User: The target is a bacterial phosphatidylethanolamine-binding protein.

Target sequence: MSEPSAQESSLNLTSSVFKENDTIPAKYTCRGENISPPLAISDVPSGSKSLALIMHDPDAVSGDFVHWVTWNLPPSTSDFPEGNAPSGATQGKNSAGRNGYMGPCPPVGTGTHHYMFELYALDEILDLDDGTDREELEAAMEDHMLAKVTLTGLFSAQ

Starting minibinder: QSEEEREEFYEELFEEFREQAQQLRNQAEQYLSPEEEKEFKEAEAFNEKNLQRAVKQKRSEKKLELEAEEQLEFMEAFLEEVKRKHSK

Here is the predicted structure of the unmutated complex.
């Protein structure tokens, strides 16, 4: 009986524009161009059939604001290009009610927020429509996770 | 504290939310394509439903005000994105 890979596996997510626990450049926030940052993926587990990414802000006033929901990335995906989802990915509903990426936009006076980019490797391709939100995606992933990794960026409105 | 006072707070909260959302829409009307205007109205309706859910969850008045402000900030960010697409 083999156990699936845990988040301590070699699955890796980085960005060329900010490091773990560093500030996300304003270009990728509502204070700039509001486009997705470039991300790099490596060490996807063998047996993966798809990847998914959820970006969220657990420091949001609403409690946990979802900025980006994507799934069914090919397991061979090595990067997210700046300003686009990878080819083949489906993008779902964020907490602003739009499909795709919404950059950090914390209200003035709420301090520094942590923006969590959570990447998942899955052993299945998911049958979900583009109205899918984070909760529905997480439910669909529950029994299919092979690995998970988190990249954290920071941002404040001053 | 009274049920009547709580109902009045909710009515004022939603009226202010709708009024501010309308002001944002008016300011951006000359910049929005028909598709962008439809997207904005859908986001506005979605955000109002989220505030209605927060009211049903009996969140404190202070938290409800901050949530309404957060929703309006995201709507404003959407309009600024549209303005950047159309500016020279």
């Amino acid at each position: 009986m083999s156990e699936p890979s845990a988040q301590e596996s070699s699955l890796n997510l980085t960005s060329s524009v900010f490091k773990e626990n560093d500030t996300i450049p304003a270009k990728y926030t509502c204070r700039g161009e509001n486009i997705s940052p470039p991300l790099a993926i490596s060490d996807v587990p063998s047996g993966s059939k798809s990847l998914a990414l959820i970006m969220h802000d657990p420091d949001a006033v609403s409690g946990d604001f979802v900025h980006w929901v994507t799934w069914n990335l090919p397991p061979s995906t090595s990067d997210f290009p700046e300003g686009n989802a990878p080819s083949g990915a489906t993008q779902g509903k964020n907490s602003a009610g739009r499909n795709g990426y919404m950059g950090p936009c914390p209200p003035v006076g709420t301090g520094t927020h942590h923006y969590m980019f959570e990447l998942y490797a899955l052993d299945e391709i998911l049958d979900l429509d583009d109205g899918t939100d984070r909760e529905e995606l997480e439910a669909a992933m529950e029994d299919h996770m092979l690995a998970k990794v988190t990249l954290t960026g920071l941002f404040s409105a001053q | 504290q009274s049920e009547e006072e709580r109902e009045e707070f909710y009515e004022e909260l939603f009226e202010e939310f709708r009024e501010q959302a309308q002001q944002l829409r008016n300011q951006a009307e000359q910049y929005l394509s028909p598709e962008e205007e439809k997207e904005f109205k859908e986001a506005e309706a979605f955000n109002e439903k989220n505030l209605q859910r927060a009211v049903k969850q009996k969140r404190s008045e202070k938290k409800l005000e901050l949530e309404a402000e957060e929703q309006l900030e995201f709507m404003e960010a959407f309009l600024e994105e549209v303005k950047r697409k159309h500016s020279k």

All structures and outcomes here come from computation, not experiment.

The first candidate is E70W. In the binder's third helix, E70 hydrogen-bonds to target S62, including its backbone. Is the target predicted to be bound less tightly after this swap?

Reply: Yes, less tightly. No reliable bound arrangement emerges, so W70 has no contacts to read. The bulky indole may fit poorly where a slimmer polar side chain sat. The starting sequence remains the working design.

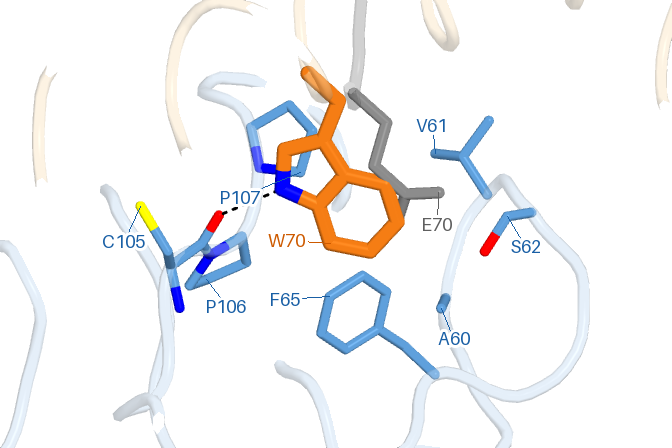
E70W near target V61, S62 and C105, with the old side chain gray, the new one orange and target residues blue. Only one of the repeated predictions is pictured each time, with dashes for its possible hydrogen bonds; only those that persist from model to model count as bonds in the text.

User: Is E70Q, replacing that same partner of target S62, expected to keep, gain or lose binding?

Reply: It is expected to gain binding. Q70 leaves S62, hydrogen-bonds to the backbone of target C105 and rests against P107. Binder R59 now meets target S62, and binder E73 gains a salt bridge to target R31 and contact with C105, though binder F74 loses target H67. Unlike glutamate, glutamine can donate a hydrogen bond to a backbone carbonyl, which may explain the gain. E70Q joins the working design.

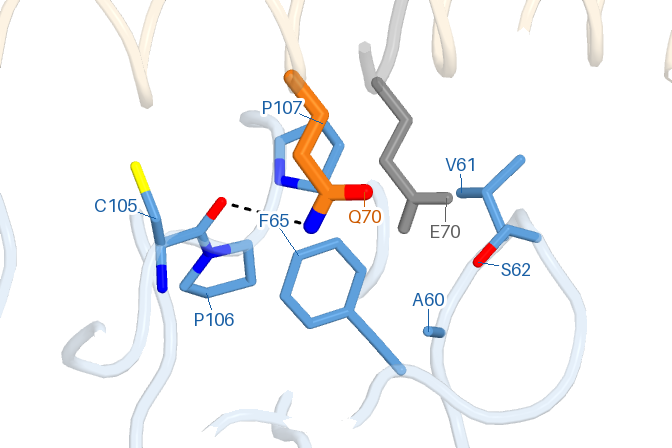
E70Q beside target S62, C105 and P107.

User: Binder Q57, in the second helix, has no lasting target contact. Does Q57K improve the predicted affinity?

Reply: No, predicted affinity drops. K57 finds no steady partner either, while binder N50 gains a hydrogen bond to the backbone of target S95. The contacts do not explain the loss, and the swap is dropped.

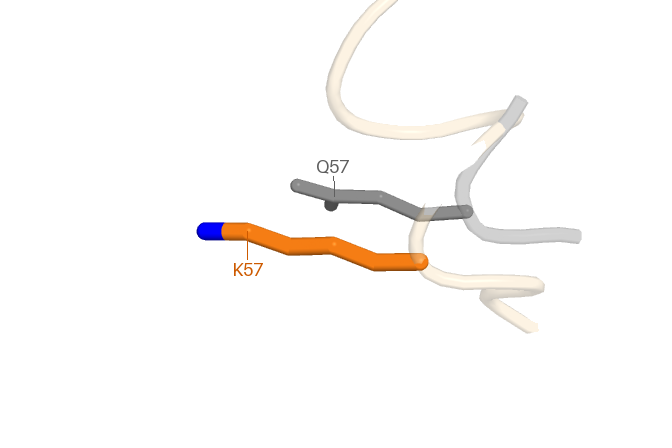
Q57K, with no target residue near enough to draw.

User: A43, in the binder's second helix, only grazes target A96 and R98. Does A43I make the binder stick better in the model?

Reply: No, modelled binding stays roughly where it was. The larger I43 lies against target R98, but that contact apparently adds little by itself. The working design keeps A43.

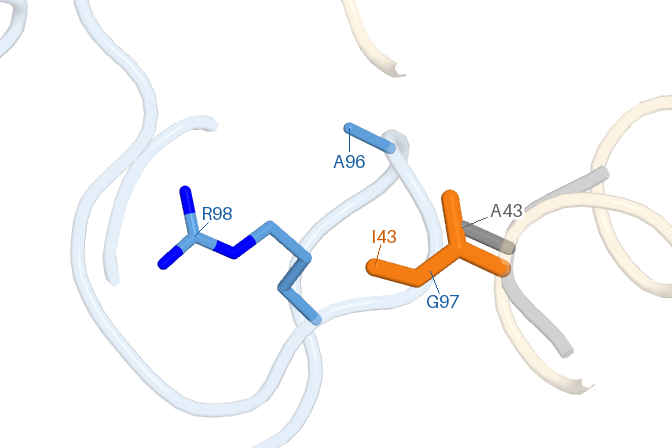
A43I next to target A96, G97 and R98.

User: The next candidate combines F46Y, N47Y, A77T and E81R. Binder F46 covers target S95, A96 and G97, and N47 brushes the first two. Binder A77 lightly touches target C30, N34 and M102, and binder E81 forms a salt bridge with target R98. Predicted gain, loss or no change?

Reply: A large predicted loss, with no trustworthy placement of the binder. E81R puts a positive charge where a negative one paired with target R98, a plausible cause, but the four swaps cannot be separated. None is kept.

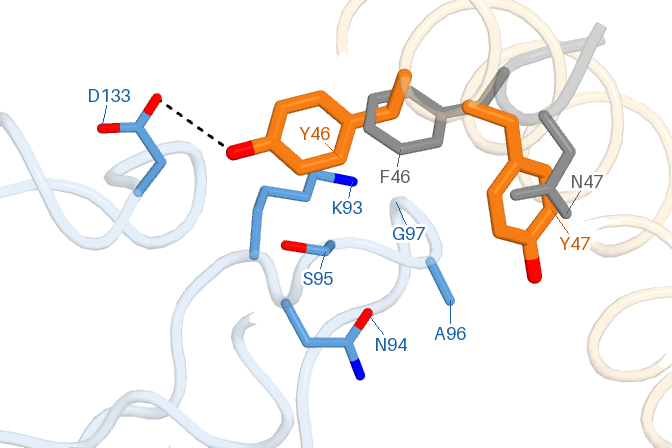
F46Y and N47Y along the target stretch from K93 to G97.

User: Binder F78, in the third helix, leans on target R98. Is the target expected to be bound less tightly after F78Y?

Reply: No, about equally tightly in the prediction. Y78 still leans on R98, suggesting that either aromatic ring suits the arginine. Binder E39 loses its salt bridge to target R98, and binder E73 its contact with target C105, at no evident cost. F78 stays.

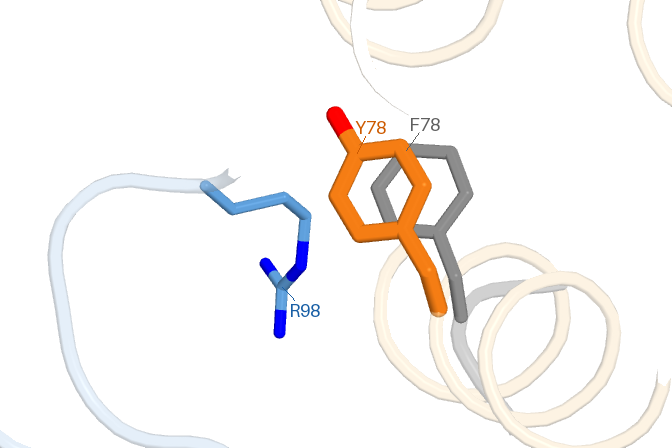
F78Y beside target R98.

User: R84, late in the binder's third helix, lies against target E33 and hydrogen-bonds to its backbone. Should R84N be expected to keep, gain or lose binding?

Reply: It is expected to lose a great deal, and the model no longer settles on a complex. Asparagine is probably too short to reach that backbone, and it lacks the positive charge that complements E33. R84 is retained.

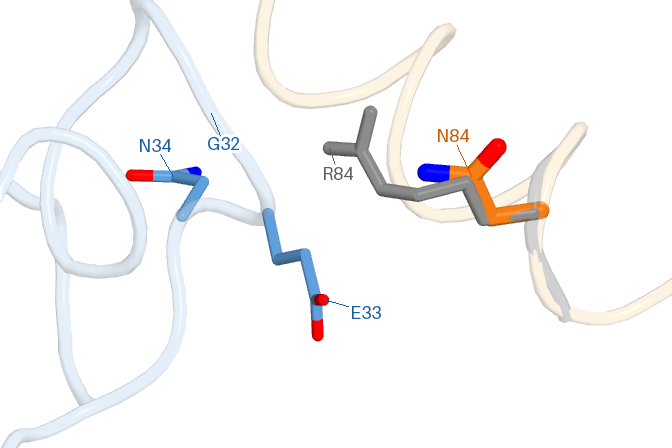
R84N overlaid on the earlier design's pose, near target G32, E33 and N34.

User: Binder loop residue R59 touches target S62 and bonds to its backbone, while binder E69 skims target P107 and V108. Binder E73 meets target R31 and C105, and binder F78 meets target R98. Do R59S, E69I, E73W and F78E together improve computed affinity?

Reply: No, computed affinity drops sharply, and the binder's position becomes uncertain. Removing a salt-bridging acid, a long hydrogen-bond donor and an aromatic ring may undo several attachments at once, though no single swap can be blamed. All four are discarded.

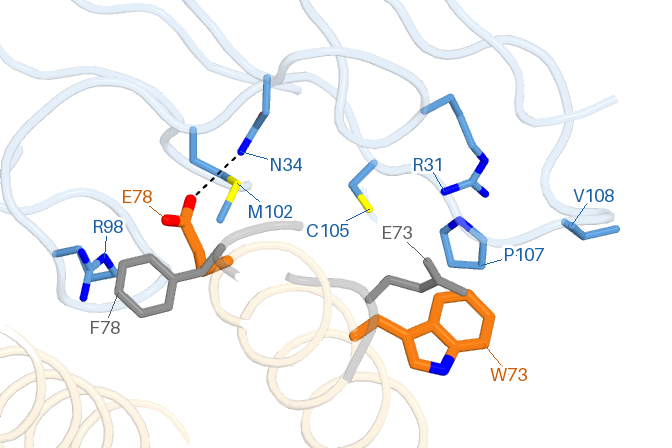
E73W and F78E with target R31, R98 and C105.

User: Another candidate carries L66Y, E69I, Q70F and E73V. Binder L66 sits against target V61, P107 and T110, and binder E69 skims target P107 and V108. Binder Q70 engages target C105 and P107, and binder E73 target R31 and C105. Is it predicted to stick better?

Reply: No, predicted binding is far worse, with no dependable complex to inspect. The set removes the side chains that bond to target C105 and R31, and two new rings may crowd the proline-rich target loop. The working design is unchanged.

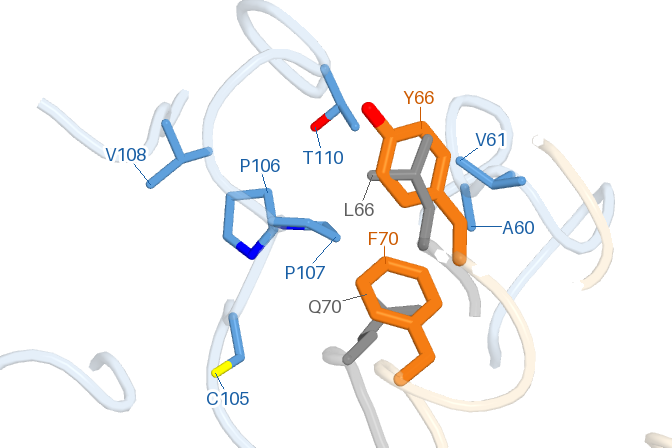
Q70F and L66Y near target V61, C105, P107 and T110.

User: Consider N50Q, L66V, Q70L and E81W. Binder N50 just reaches target S95, and binder L66 contacts target V61, P107 and T110. Binder Q70 holds target C105 and P107, and binder E81 pairs with target R98. Computed gain, loss or no change?

Reply: A large computed loss, without a credible docked structure. Leucine cannot make Q70's hydrogen bond, nor tryptophan E81's salt bridge. Either could matter, as could the other swaps, and none goes forward.

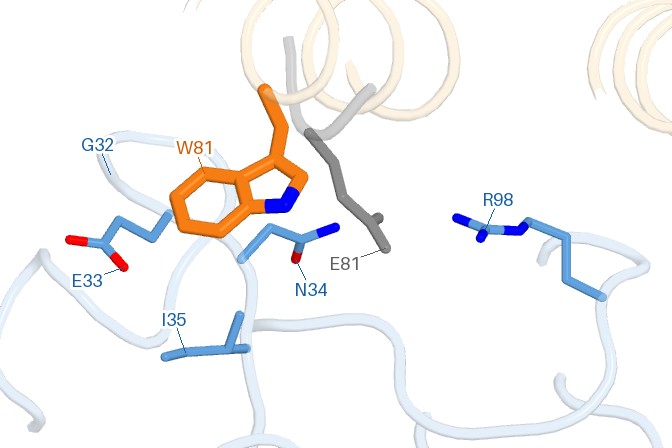
E81W superimposed on the earlier design's pose, near target E33, N34 and R98.

User: Binder F74 nestles among target F65, A96, M102 and C105. Binder F46 covers target S95 to G97, binder L66 meets target V61, P107 and T110, and binder E81 pairs with target R98. Is the target predicted to be bound less tightly after F46M, L66F, F74L and E81Q?

Reply: Yes, far less tightly, and the modelled placement is unreliable. Leucine may underfill the hydrophobic site around F74 while glutamine gives up the charge pairing with R98, but neither effect is isolated. The set is dropped.

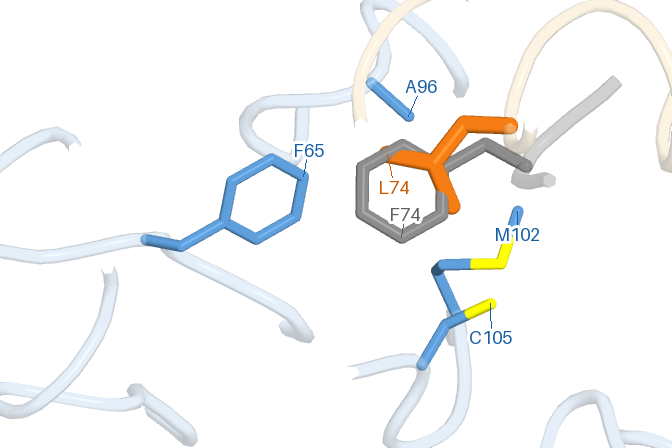
F74L among target F65, A96, M102 and C105.

User: Next come E42D, A43I, K63Q and E67I. Binder E42 has no steady partner, and A43 grazes target A96 and R98. In the binder's third helix, K63 touches target V61 and E67 touches target S62. Is this candidate expected to keep, gain or lose binding?

Reply: It is expected to gain a great deal. D42 still has no steady partner, I43 meets target R98, Q63 keeps target V61, and I67 spans target V61 and S62. Binder R59 adds a hydrogen bond to the backbone of V61, while binder E39 loses its salt bridge to R98.

A hydrophobic isoleucine beside a valine is a plausible benefit. However, only A43I has been seen alone, with little effect, so the credit belongs to the set. All four enter the working design.

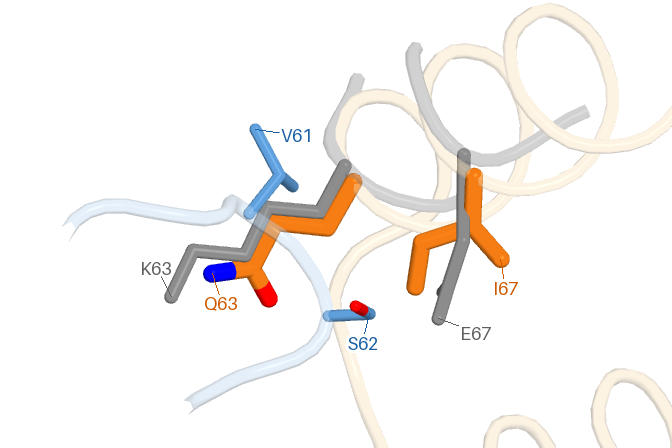
E67I and K63Q beside target V61 and S62.

User: Binder F74 still sits among target F65, A96, M102 and C105. Does F74W improve the predicted affinity?

Reply: No, predicted affinity falls steeply. W74 loses target F65 but keeps its other partners. Also gone are binder N47's hydrogen bond to the target A96 backbone, binder Q70's contact with target P107, and binder E73's salt bridge to target R31. The larger ring probably cannot seat as well and displaces its neighbours. F74 stays.

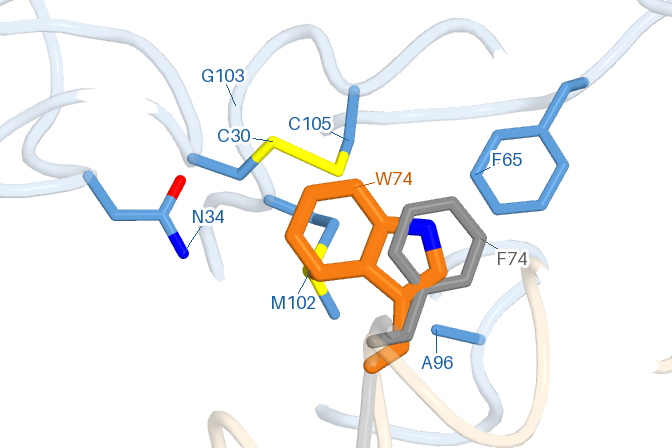
F74W with target F65, A96, M102 and C105.

User: Binder I43 touches target R98, L66 and I67 both touch target V61, and I67 also reaches target S62. Binder F74 occupies the site by target F65 and M102. Do I43P, L66F, I67L and F74K make the binder stick better in the model?

Reply: No, modelled binding is much worse, and no clear binding mode appears. Proline may disrupt the second helix, and lysine brings charge into a hydrophobic site, though the individual costs are unknown. None is adopted.

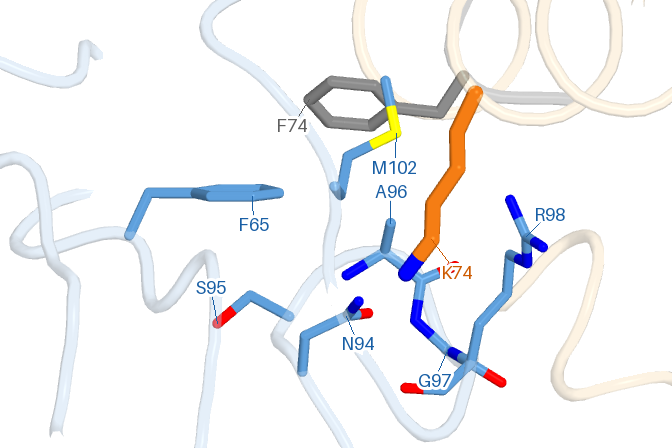
F74K placed on the earlier design's pose, near target F65, A96 and M102.

User: In the working design, F46 lies across target K93, S95, A96 and G97. Predicted gain, loss or no change from F46I?

Reply: A predicted loss. I46 retains only target G97, although binder N50 gains a hydrogen bond to the target S95 backbone. Isoleucine branches close to the main chain and may sit awkwardly against this loop. The swap is not kept.

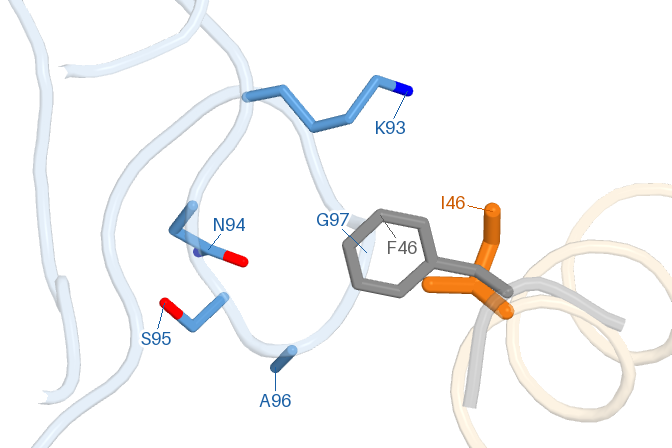
F46I facing target K93, S95, A96 and G97.

User: F46A replaces the same ring on target K93, S95, A96 and G97. Is the target expected to be bound less tightly?

Reply: No, more tightly, by the prediction. A46 hardly reaches the loop. Binder N50 bonds to the target S95 backbone, binder E39 regains its salt bridge to target R98, and binder F74 regains target H67. Binder I43 loses R98, and binder N47 its bond to target A96.

A small, helix-friendly residue may let the surrounding interface settle better. The N50 bond alone is unlikely to explain this, since F46I gains it too. F46A joins the working design.

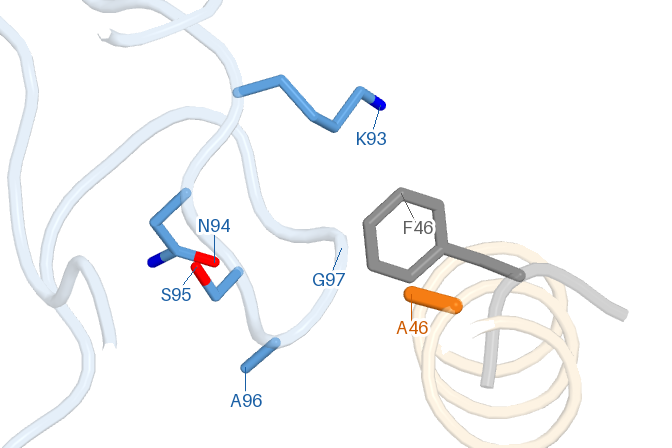
F46A facing the target loop from K93 to G97.

User: Binder K62, in the third helix, makes no stable target contact. Is K62E expected to keep, gain or lose binding?

Reply: It is expected to keep it. E62 has no stable partner either, which is probably why reversing the charge matters little. K62 remains.

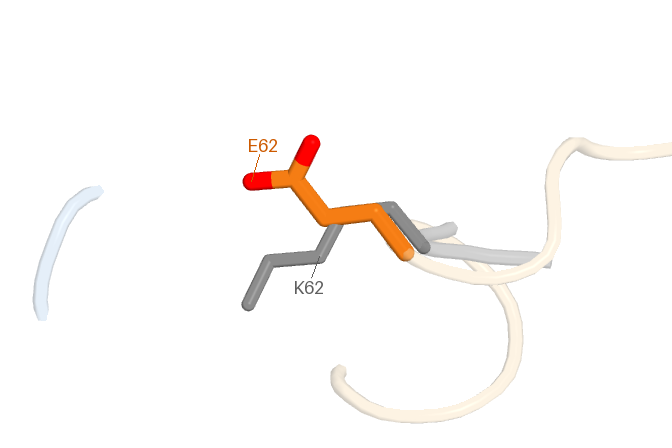
K62E, with no target residue within drawing range.

User: Q22, in the binder's first helix, also lacks a steady target contact. Does Q22E improve computed affinity?

Reply: No, computed affinity is steady. E22 likewise stays out of the interface, so its charge presumably has little to act on. Q22 is kept.

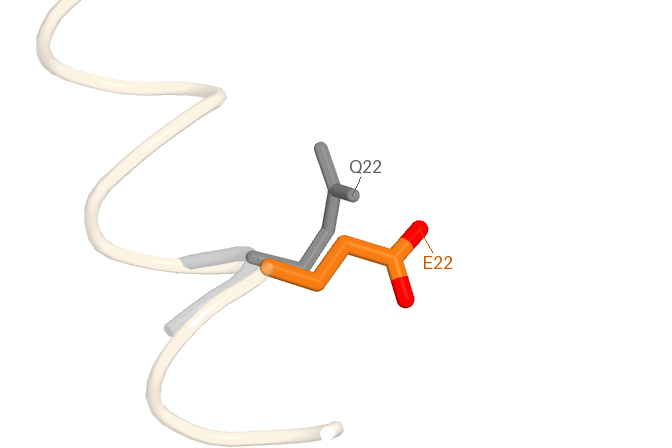
Q22E, with no target residue close enough to show.

User: Which design is best overall, and what does this target want from a binder?

Reply: The best carries E42D, A43I, F46A, K63Q, E67I and E70Q. It is predicted to bind far better than the start, with a confidently modelled interface.

Final sequence: QSEEEREEFYEELFEEFREQAQQLRNQAEQYLSPEEEKEFKDIEAANEKNLQRAVKQKRSEKQLELIAEQQLEFMEAFLEEVKRKHSK

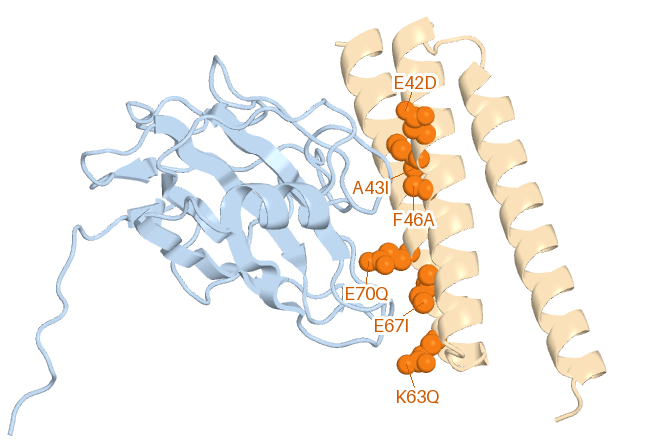
The final complex, with the target pale blue, the binder pale orange and side chains that differ from the start as orange spheres.

The predictions favor an interface carried mainly by the binder's third helix, with phenylalanine at 74 against target F65, H67, A96, M102 and C105. Around it, they favor glutamine at 70 for the target C105 backbone and arginine at 84 for target E33. Phenylalanine or tyrosine serves at 78 against target R98. On the second helix, alanine at 46 does better than phenylalanine or isoleucine beside the target loop at S95 to G97.

Other preferences rest on contacts and combined swaps, so they are less certain. Binder acids meet target bases: E73 with R31, E39 and E81 with R98, and D42 with K93. Hydrophobic binder residues L66 and I67 cover target P107 and V61 respectively, while binder R59 bonds to the target backbone at V61 and S62.

The predictions disfavor tryptophan at binder positions 70 and 74, isoleucine at 46, asparagine at 84 and, for unclear reasons, lysine at 57. Every combination replacing E73, F74 or E81 also fares far worse. Overall, they favor a close fit and matched polar partners over added bulk.